A binder at this site has to cover exposed nonpolar side chains, satisfy the backbone polar groups of a neighbouring loop, and accommodate both acidic and basic residues on the flanking helices. The target is a DUF2087 domain-containing protein from candidate division WOR_3 bacterium SM23_60, and the binder is a 112-residue nanobody.

Target sequence: MSQRISRAQFEQRLAELCVDSGSMEFPHRDSDRHILWKSIIVGLEPAVHYLEEEIDEHIQHCLTTIGRTINRDHVNIRRQLVDVGYLIRTQDGSVYQHAATGPSRERFDVDVENVNCDAVIQKRQALRAQKSQDFFKTHFQQEE

Starting nanobody: EVQLVESGGGLVQAGGSLRLSCVASGITISGNEMAWYRQPPGNERDWVATISGDLTAYADSVKGRFTVSRDNAKNTLYLQMNSLEPEDTATYYCWDGTNDIWGQGTLVTVSS

Structure prediction before any mutation:
């Protein structure tokens, strides 16, 4: 029986994938793929119906702020989100909605819905920048 | 008092069809996000399909073969399963995602 991913685990792994890793490729590990898919979904409001264009704009925004996926095909990601159960849609694709069922419910604790993914990523970036500056001050500036 | 009861499972040959039913009592499902899940023997529960109003999604493994539908007058959710494969063998569960209520499941066995 799989244990659901806690909010803390989600935030930590998201930061590792988006900030700490040097990889430009979408993850191969299933659990990491679900972290990234979920991070896109938490930015959508559950009760709102979206046009396909609105979903595509949202995904494109997430790809730039995730910071790790350059040249990622947003159409492919949208299809994956439907195929894996994060989005539901009309057959003709005229309306999309955040699914409350599927892996969003099965894999993640409910409080993951409250995560601000941009804030998580920005906080990790700031911590890395501060550590790099502290290291530089300790090891290079003392020579004068 | 509040329950979802699945039926329609059984033994079927590969290539065959079954229709599963999920009858709700004590609640009305017409406005709810409803889903089908399945648990293969010895494995974890897997998502199959979701329906909310006219919106649907299907797991890639069942697309084109399975159709989820709902009859609001009968308060019943359906799963039409065509072109069944041995890999479809599982206990199938109905889930009301709005109220977080699970059925007890119905076993589908697909023989080769």
């Amino acid at each position: 029986m799989s244990q659901r991913i806690s909010r803390a685990q989600f935030e930590q792994r998201l930061a590792e994938l988006c900030v700490d890793s040097g990889s430009m490729e979408f993850p191969h590990r299933d659990s990491d793929r679900h972290i990234l898919w979920k991070s896109i979904i938490v930015g959508l409001e559950p009760a709102v119906h979206y046009l396909e264009e609105e979903i595509d704009e949202h995904i494109q925004h997430c790809l730039t702020t995730i910071g790790r996926t350059i040249n990622r095909d947003h159409v492919n990601i949208r299809r994956q989100l439907v195929d894996v159960g994060y989005l539901i849609r009309t057959q003709d694709g005229s309306v999309y909605q955040h699914a409350a069922t599927g892996p969003s419910r099965e894999r993640f604790d409910v409080d993951v819905e409250n995560v601000n993914c941009d804030a998580v990523i920005q906080k990790r970036q700031a911590l890395r920048a501060q550590k790099s500056q502290d290291f530089f001050k300790t090891h290079f500036q003392q020579e004068e | 008092e509040v329950q979802l009861v699945e039926s329609g499972g059984g033994l079927v040959q590969a290539g065959g069809s079954l229709r599963l039913s999920c009858v709700a009592s004590g609640i009305t499902i017409s406005g709810n996000e409803m889903a089908w899940y399945r648990q293969p023997p010895g494995n974890e529960r897997d998502w199959v399909a979701t329906i909310s109003g006219d919106l649907t999604a299907y797991a890639d493994s069942v697309k084109g073969r399975f159709t989820v539908s709902r009859d609001n007058a009968k308060n019943t959710l359906y799963l039409q399963m065509n072109s069944l494969e041995p890999e479809d063998t599982a206990t199938y569960y109905c889930w009301d995602g709005t109220n977080d209520i699970w059925g007890q499941g119905t076993l589908v066995t697909v023989s080769s």

All structures and outcomes here are computed predictions, and none comes from an assay. Numbering runs sequentially along each chain and follows no antibody scheme. Each mutant is made from, and compared with, the best design so far, called the template.

The predicted outcome of A to S at position 57 with N to G at position 99 is an improvement. In CDR2, S57 keeps alanine's contact with target I88 and adds a hydrogen bond to the backbone of target L87. Binder position 99, in CDR3, makes no consistent contact before or after. The new bond may help, but neither mutation is tested alone. Both enter the template.

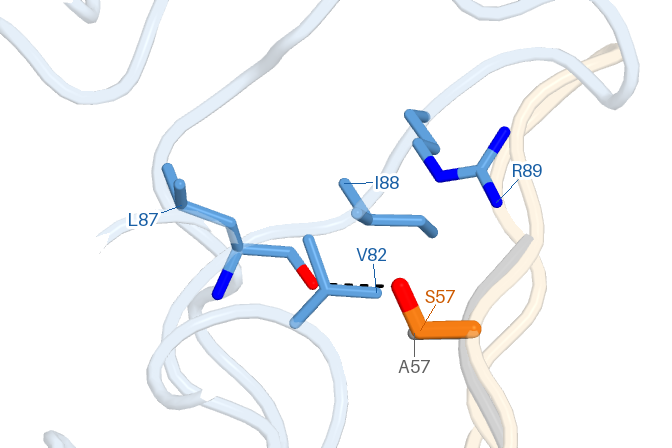
A to S at position 57 near target V82, L87, I88 and R89, with the old side chain gray, the new one orange and target residues blue. Each close-up shows one of several predicted models, with close polar atoms joined by dashes; the text counts only contacts that most of the models share.

With E to T at position 33 and L to I at position 55, the binder is predicted to hold the target far less firmly. In the template, E33 of CDR1 lies against target A99, A100 and T101, hydrogen bonding to T101 and to the backbone of A100 and T101. Threonine may be too short to do this, although the mutant cannot be placed reliably. The template stays.

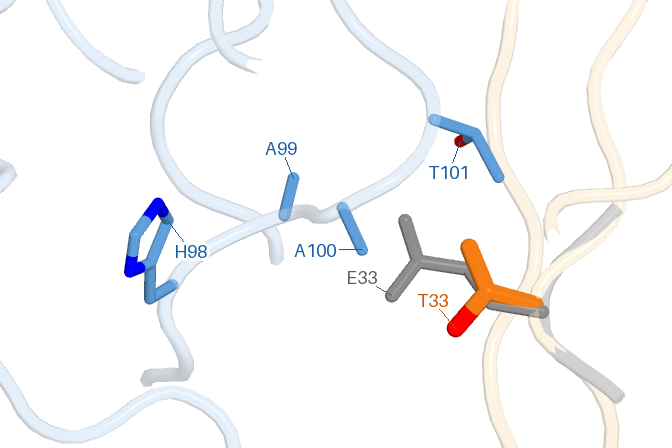
E to T at position 33, overlaid on the template's pose beside target A99, A100 and T101.

For L to I at position 55 alone, the computed verdict is beneficial. This CDR2 residue still touches target I88 and R89 but gives up T90 and Q97, and binder T56 and S57 lose hydrogen bonds to the target backbone. Framework E44 and R45 gain salt bridges to target R107 and E106, respectively, so the β-branched side chain may seat the binder differently. I55 joins the template, and the previous loss now points to the mutation at position 33.

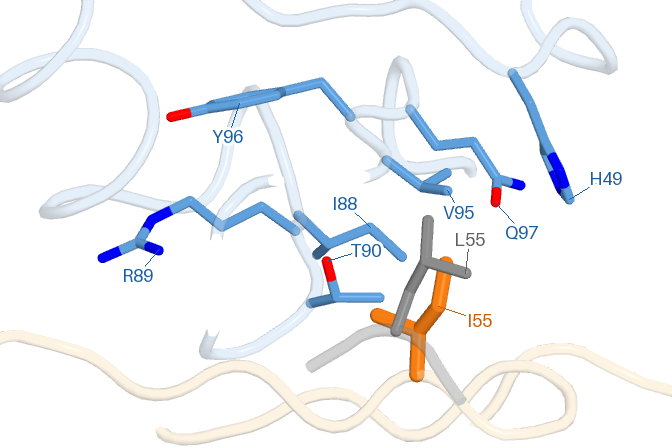
L to I at position 55, with target I88, R89, T90 and Q97.

The mutant with T to N at position 50 is modelled to engage the target far less strongly than the template does. Either residue at this CDR2 position touches target I88 and hydrogen bonds to target T101, so the local contacts do not explain the drop. Farther away, binder D100 loses its hold on target R105. T50 is retained.

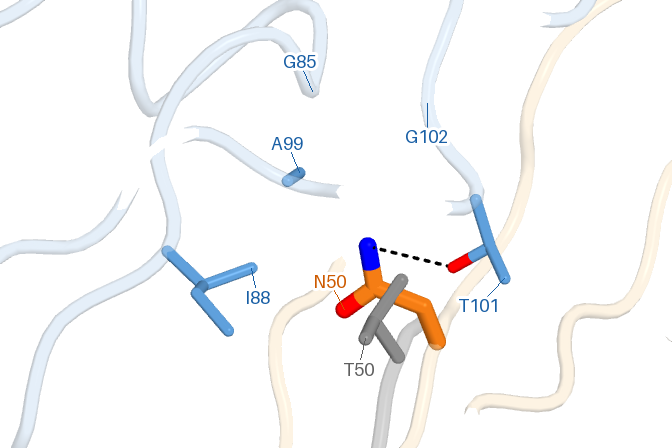
T to N at position 50, with target I88 and T101.

E to Y at position 33 is expected to render the binder far less potent, and is dropped. No dependable complex emerges. A bulky phenol probably cannot reproduce the hydrogen bonds that the carboxylate accepts from target A100 and T101.

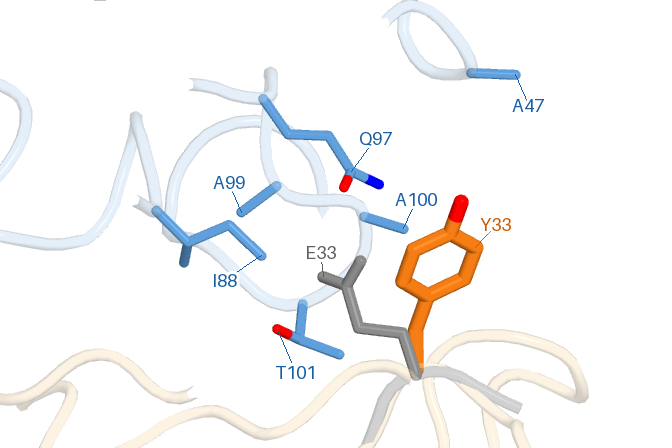
E to Y at position 33, overlaid on the template's pose near target A99, A100 and T101.

The computed outcome of I to L at position 55 with A to P at position 59 is a large loss. Binder L55 still meets target I88 and R89, and proline, like alanine, only grazes target D83. Elsewhere, binder A35 leaves target T101, and salt bridges to target E106 and R105 disappear. Restoring leucine undoes an earlier gain, and proline may add backbone strain. Neither is kept.

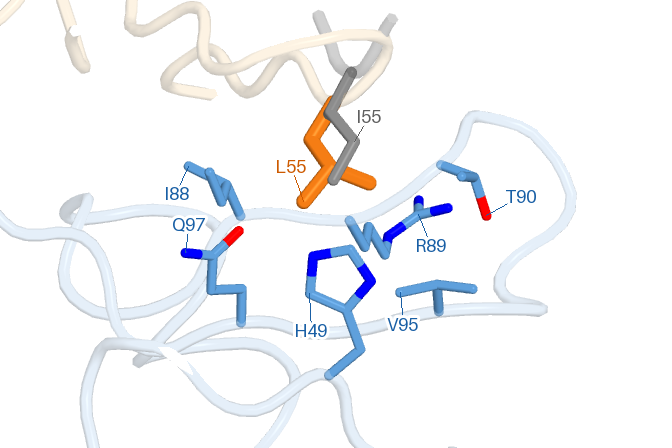
I to L at position 55, with target I88 and R89.

With W to Y at position 95 and G to S at position 97, both in CDR3, the modelled grip is far weaker. Binder W95 spans target T101, R105 and E106, whereas tyrosine rests only on T101 and hydrogen bonds to R105. Binder position 97 stays at the edge of contact, and framework Y37 loses its bond to the backbone of target T101. The smaller ring is a plausible cause, but the serine may share the blame. The template is unchanged.

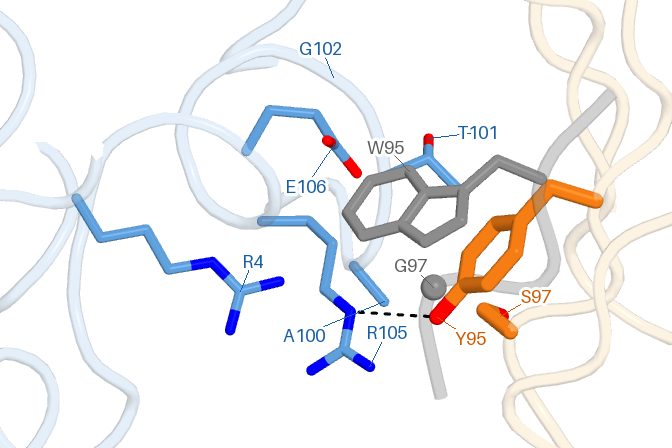
W to Y at position 95 and G to S at position 97, with target A100, T101, R105 and E106.

For T to D at position 56 with W to Q at position 95, the predicted verdict is detrimental. Binder T56 only skims target R89, while D56 makes a backbone hydrogen bond with target Q91. Glutamine hardly reaches target T101 and R105, and binder Y37 again loses its bond to T101. The lost aromatic surface may outweigh the new bond, and the pair is set aside.

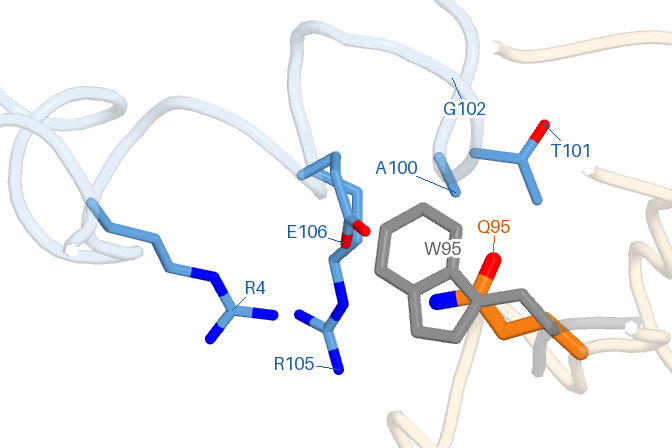
W to Q at position 95, with target T101, R105 and E106.

The mutant with S to W at position 52 and D to E at position 100 is predicted to engage far less strongly than the template. Binder S52 sits lightly by target I88 and Q97, and binder D100 pairs with target R4 and R105. Tryptophan could crowd the target strand, but without a trustworthy model of the mutant the cause remains open. Both are discarded.

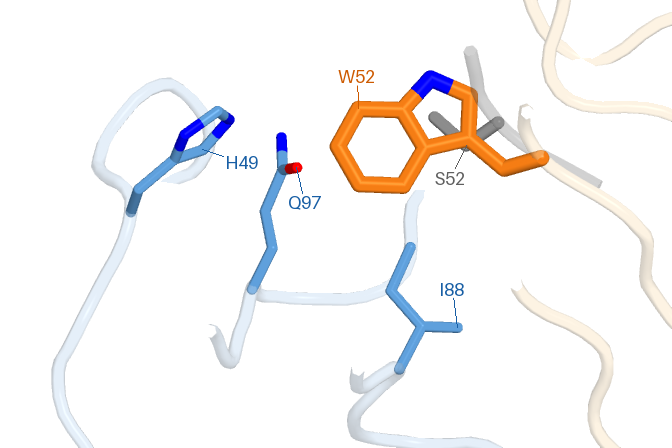
S to W at position 52, with target H49, I88 and Q97.

G to D at position 97 is expected to make the binder much less potent, so glycine stays. It lies just off target A100, T101 and R105, and the mutant has no reliable placement. There may be little room for a side chain, or CDR3 may need glycine's backbone freedom.

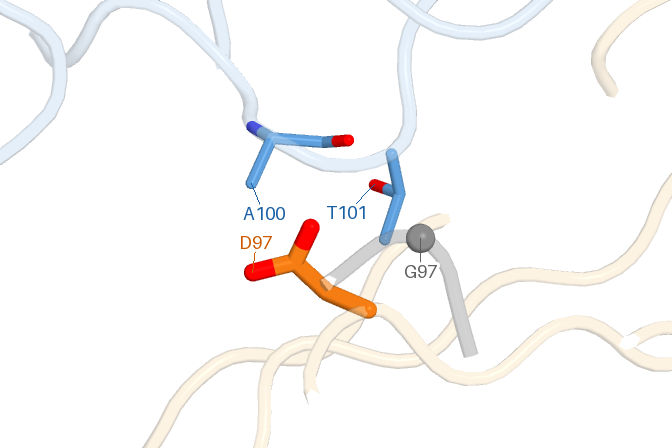
G to D at position 97, overlaid on the template's pose beside target A100 and T101.

The predicted outcome of E to L at position 33 with S to D at position 57 is a heavy loss, and neither is adopted. The complex is too uncertain to read. Leucine's side chain cannot hydrogen bond to the target loop, and aspartate would put a charge beside nonpolar target I88, so either could be responsible.

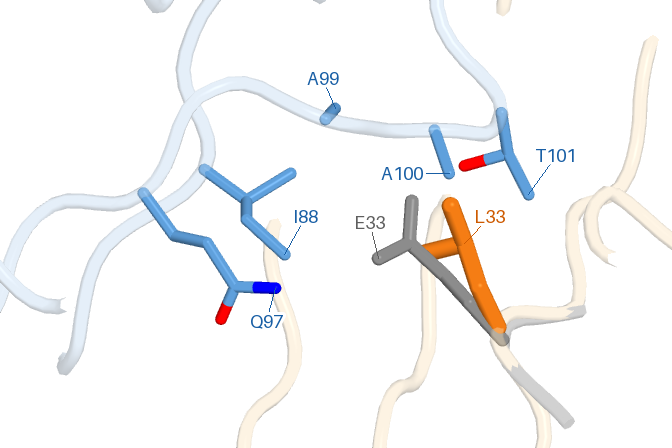
E to L at position 33, overlaid on the template's pose near target A99, A100 and T101.

With T to W at position 50 and G to M at position 97, the binder is computed to hold on far less firmly. It adopts a different pose, with W50 against target F135 and F136, and M97 against F135. The larger side chains probably do not fit around target T101, and the template stands.

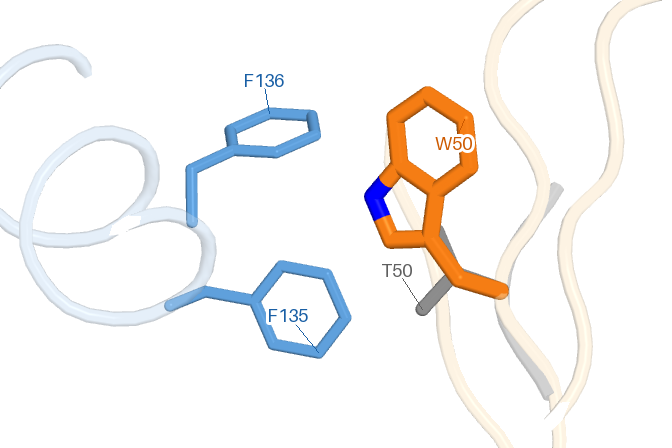
T to W at position 50, with the old binder overlaid on the new pose by target F135 and F136.

For I to L at position 55 with S to F at position 57, the modelled verdict is strongly detrimental. Both template residues touch target I88, and the mutant yields no credible arrangement. Besides the cost of returning to leucine, a phenyl ring may be too large for this spot. Neither carries forward.

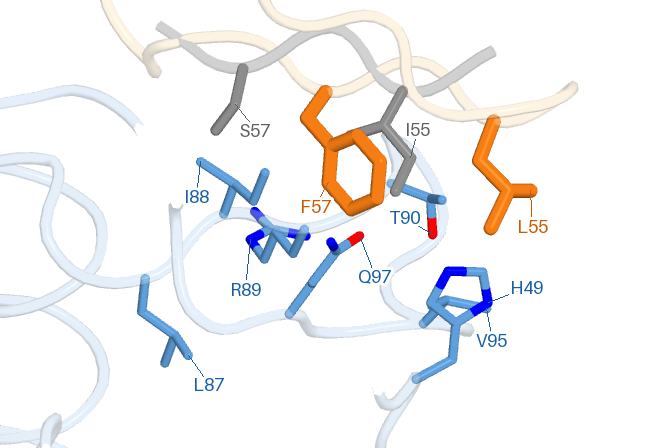
S to F at position 57 and I to L at position 55, with target L87, I88 and R89.

The mutant with D to L at position 100 is predicted to engage about as strongly as the template, which is kept. Leucine forfeits the salt bridges to target R4 and R105 and merely brushes R4, while binder R45 parts from target E106. These ion pairs appear to contribute little, perhaps because water competes for them, so their loss is a weak explanation for earlier drops.

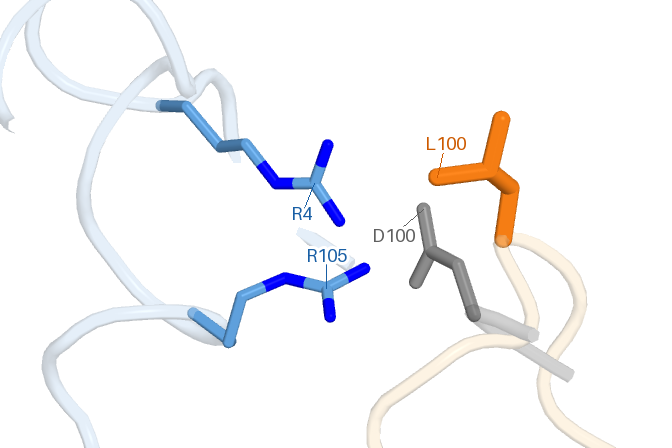
D to L at position 100, with target R4 and R105.

E to Y at position 33 with W to Q at position 95 is expected to leave the binder far less potent, and the pair is rejected. The mutant cannot be positioned with confidence. It lacks both the carboxylate and the indole that meet target T101, and the tyrosine alone already causes a large predicted loss.

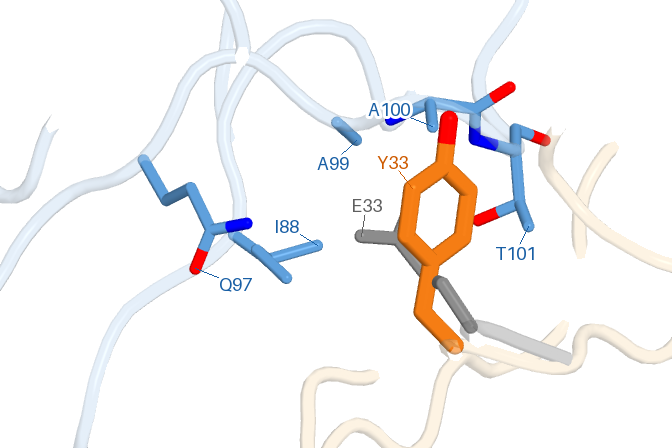
E to Y at position 33, overlaid on the template's pose by target A99, A100 and T101.

The computed outcome of E to R at position 33 is a large loss, with no dependable complex, so E33 remains. Arginine donates hydrogen bonds where glutamate accepts them. Like threonine, tyrosine and leucine, it presumably cannot match the carboxylate's fit to target A100 and T101.

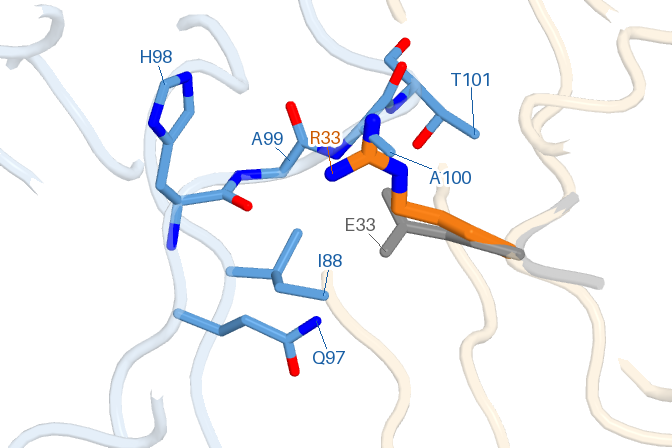
E to R at position 33, overlaid on the template's pose near target A99, A100 and T101.

The best design carries L to I at position 55, A to S at position 57 and N to G at position 99. Its predicted binding is far better than that of the starting nanobody, and its interface is modelled with confidence.

Final sequence: EVQLVESGGGLVQAGGSLRLSCVASGITISGNEMAWYRQPPGNERDWVATISGDITSYADSVKGRFTVSRDNAKNTLYLQMNSLEPEDTATYYCWDGTGDIWGQGTLVTVSS

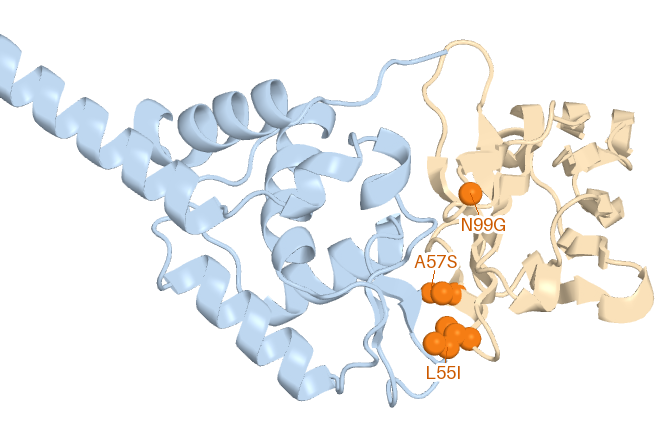
The whole final complex, with the target pale blue, the binder pale orange and the side chains that differ from the start as orange spheres.

The predictions favor a binder built around the target loop at T101. That means glutamate at binder position 33 to hydrogen bond with the loop's backbone, a compact threonine at 50, glycine at 97, and probably the broad ring of tryptophan at 95, which is only ever changed alongside another residue. Against target I88 and R89, they favor isoleucine over leucine at binder position 55, with a small residue such as serine at 57, tested together with glycine at 99. Framework Y37 and W47 also line the interface but are untested, while the charge at binder position 100 appears dispensable. The changes to avoid are replacing binder E33, shrinking W95, and adding bulk at positions 50 and 97 or, less certainly, large side chains at 52 and 57.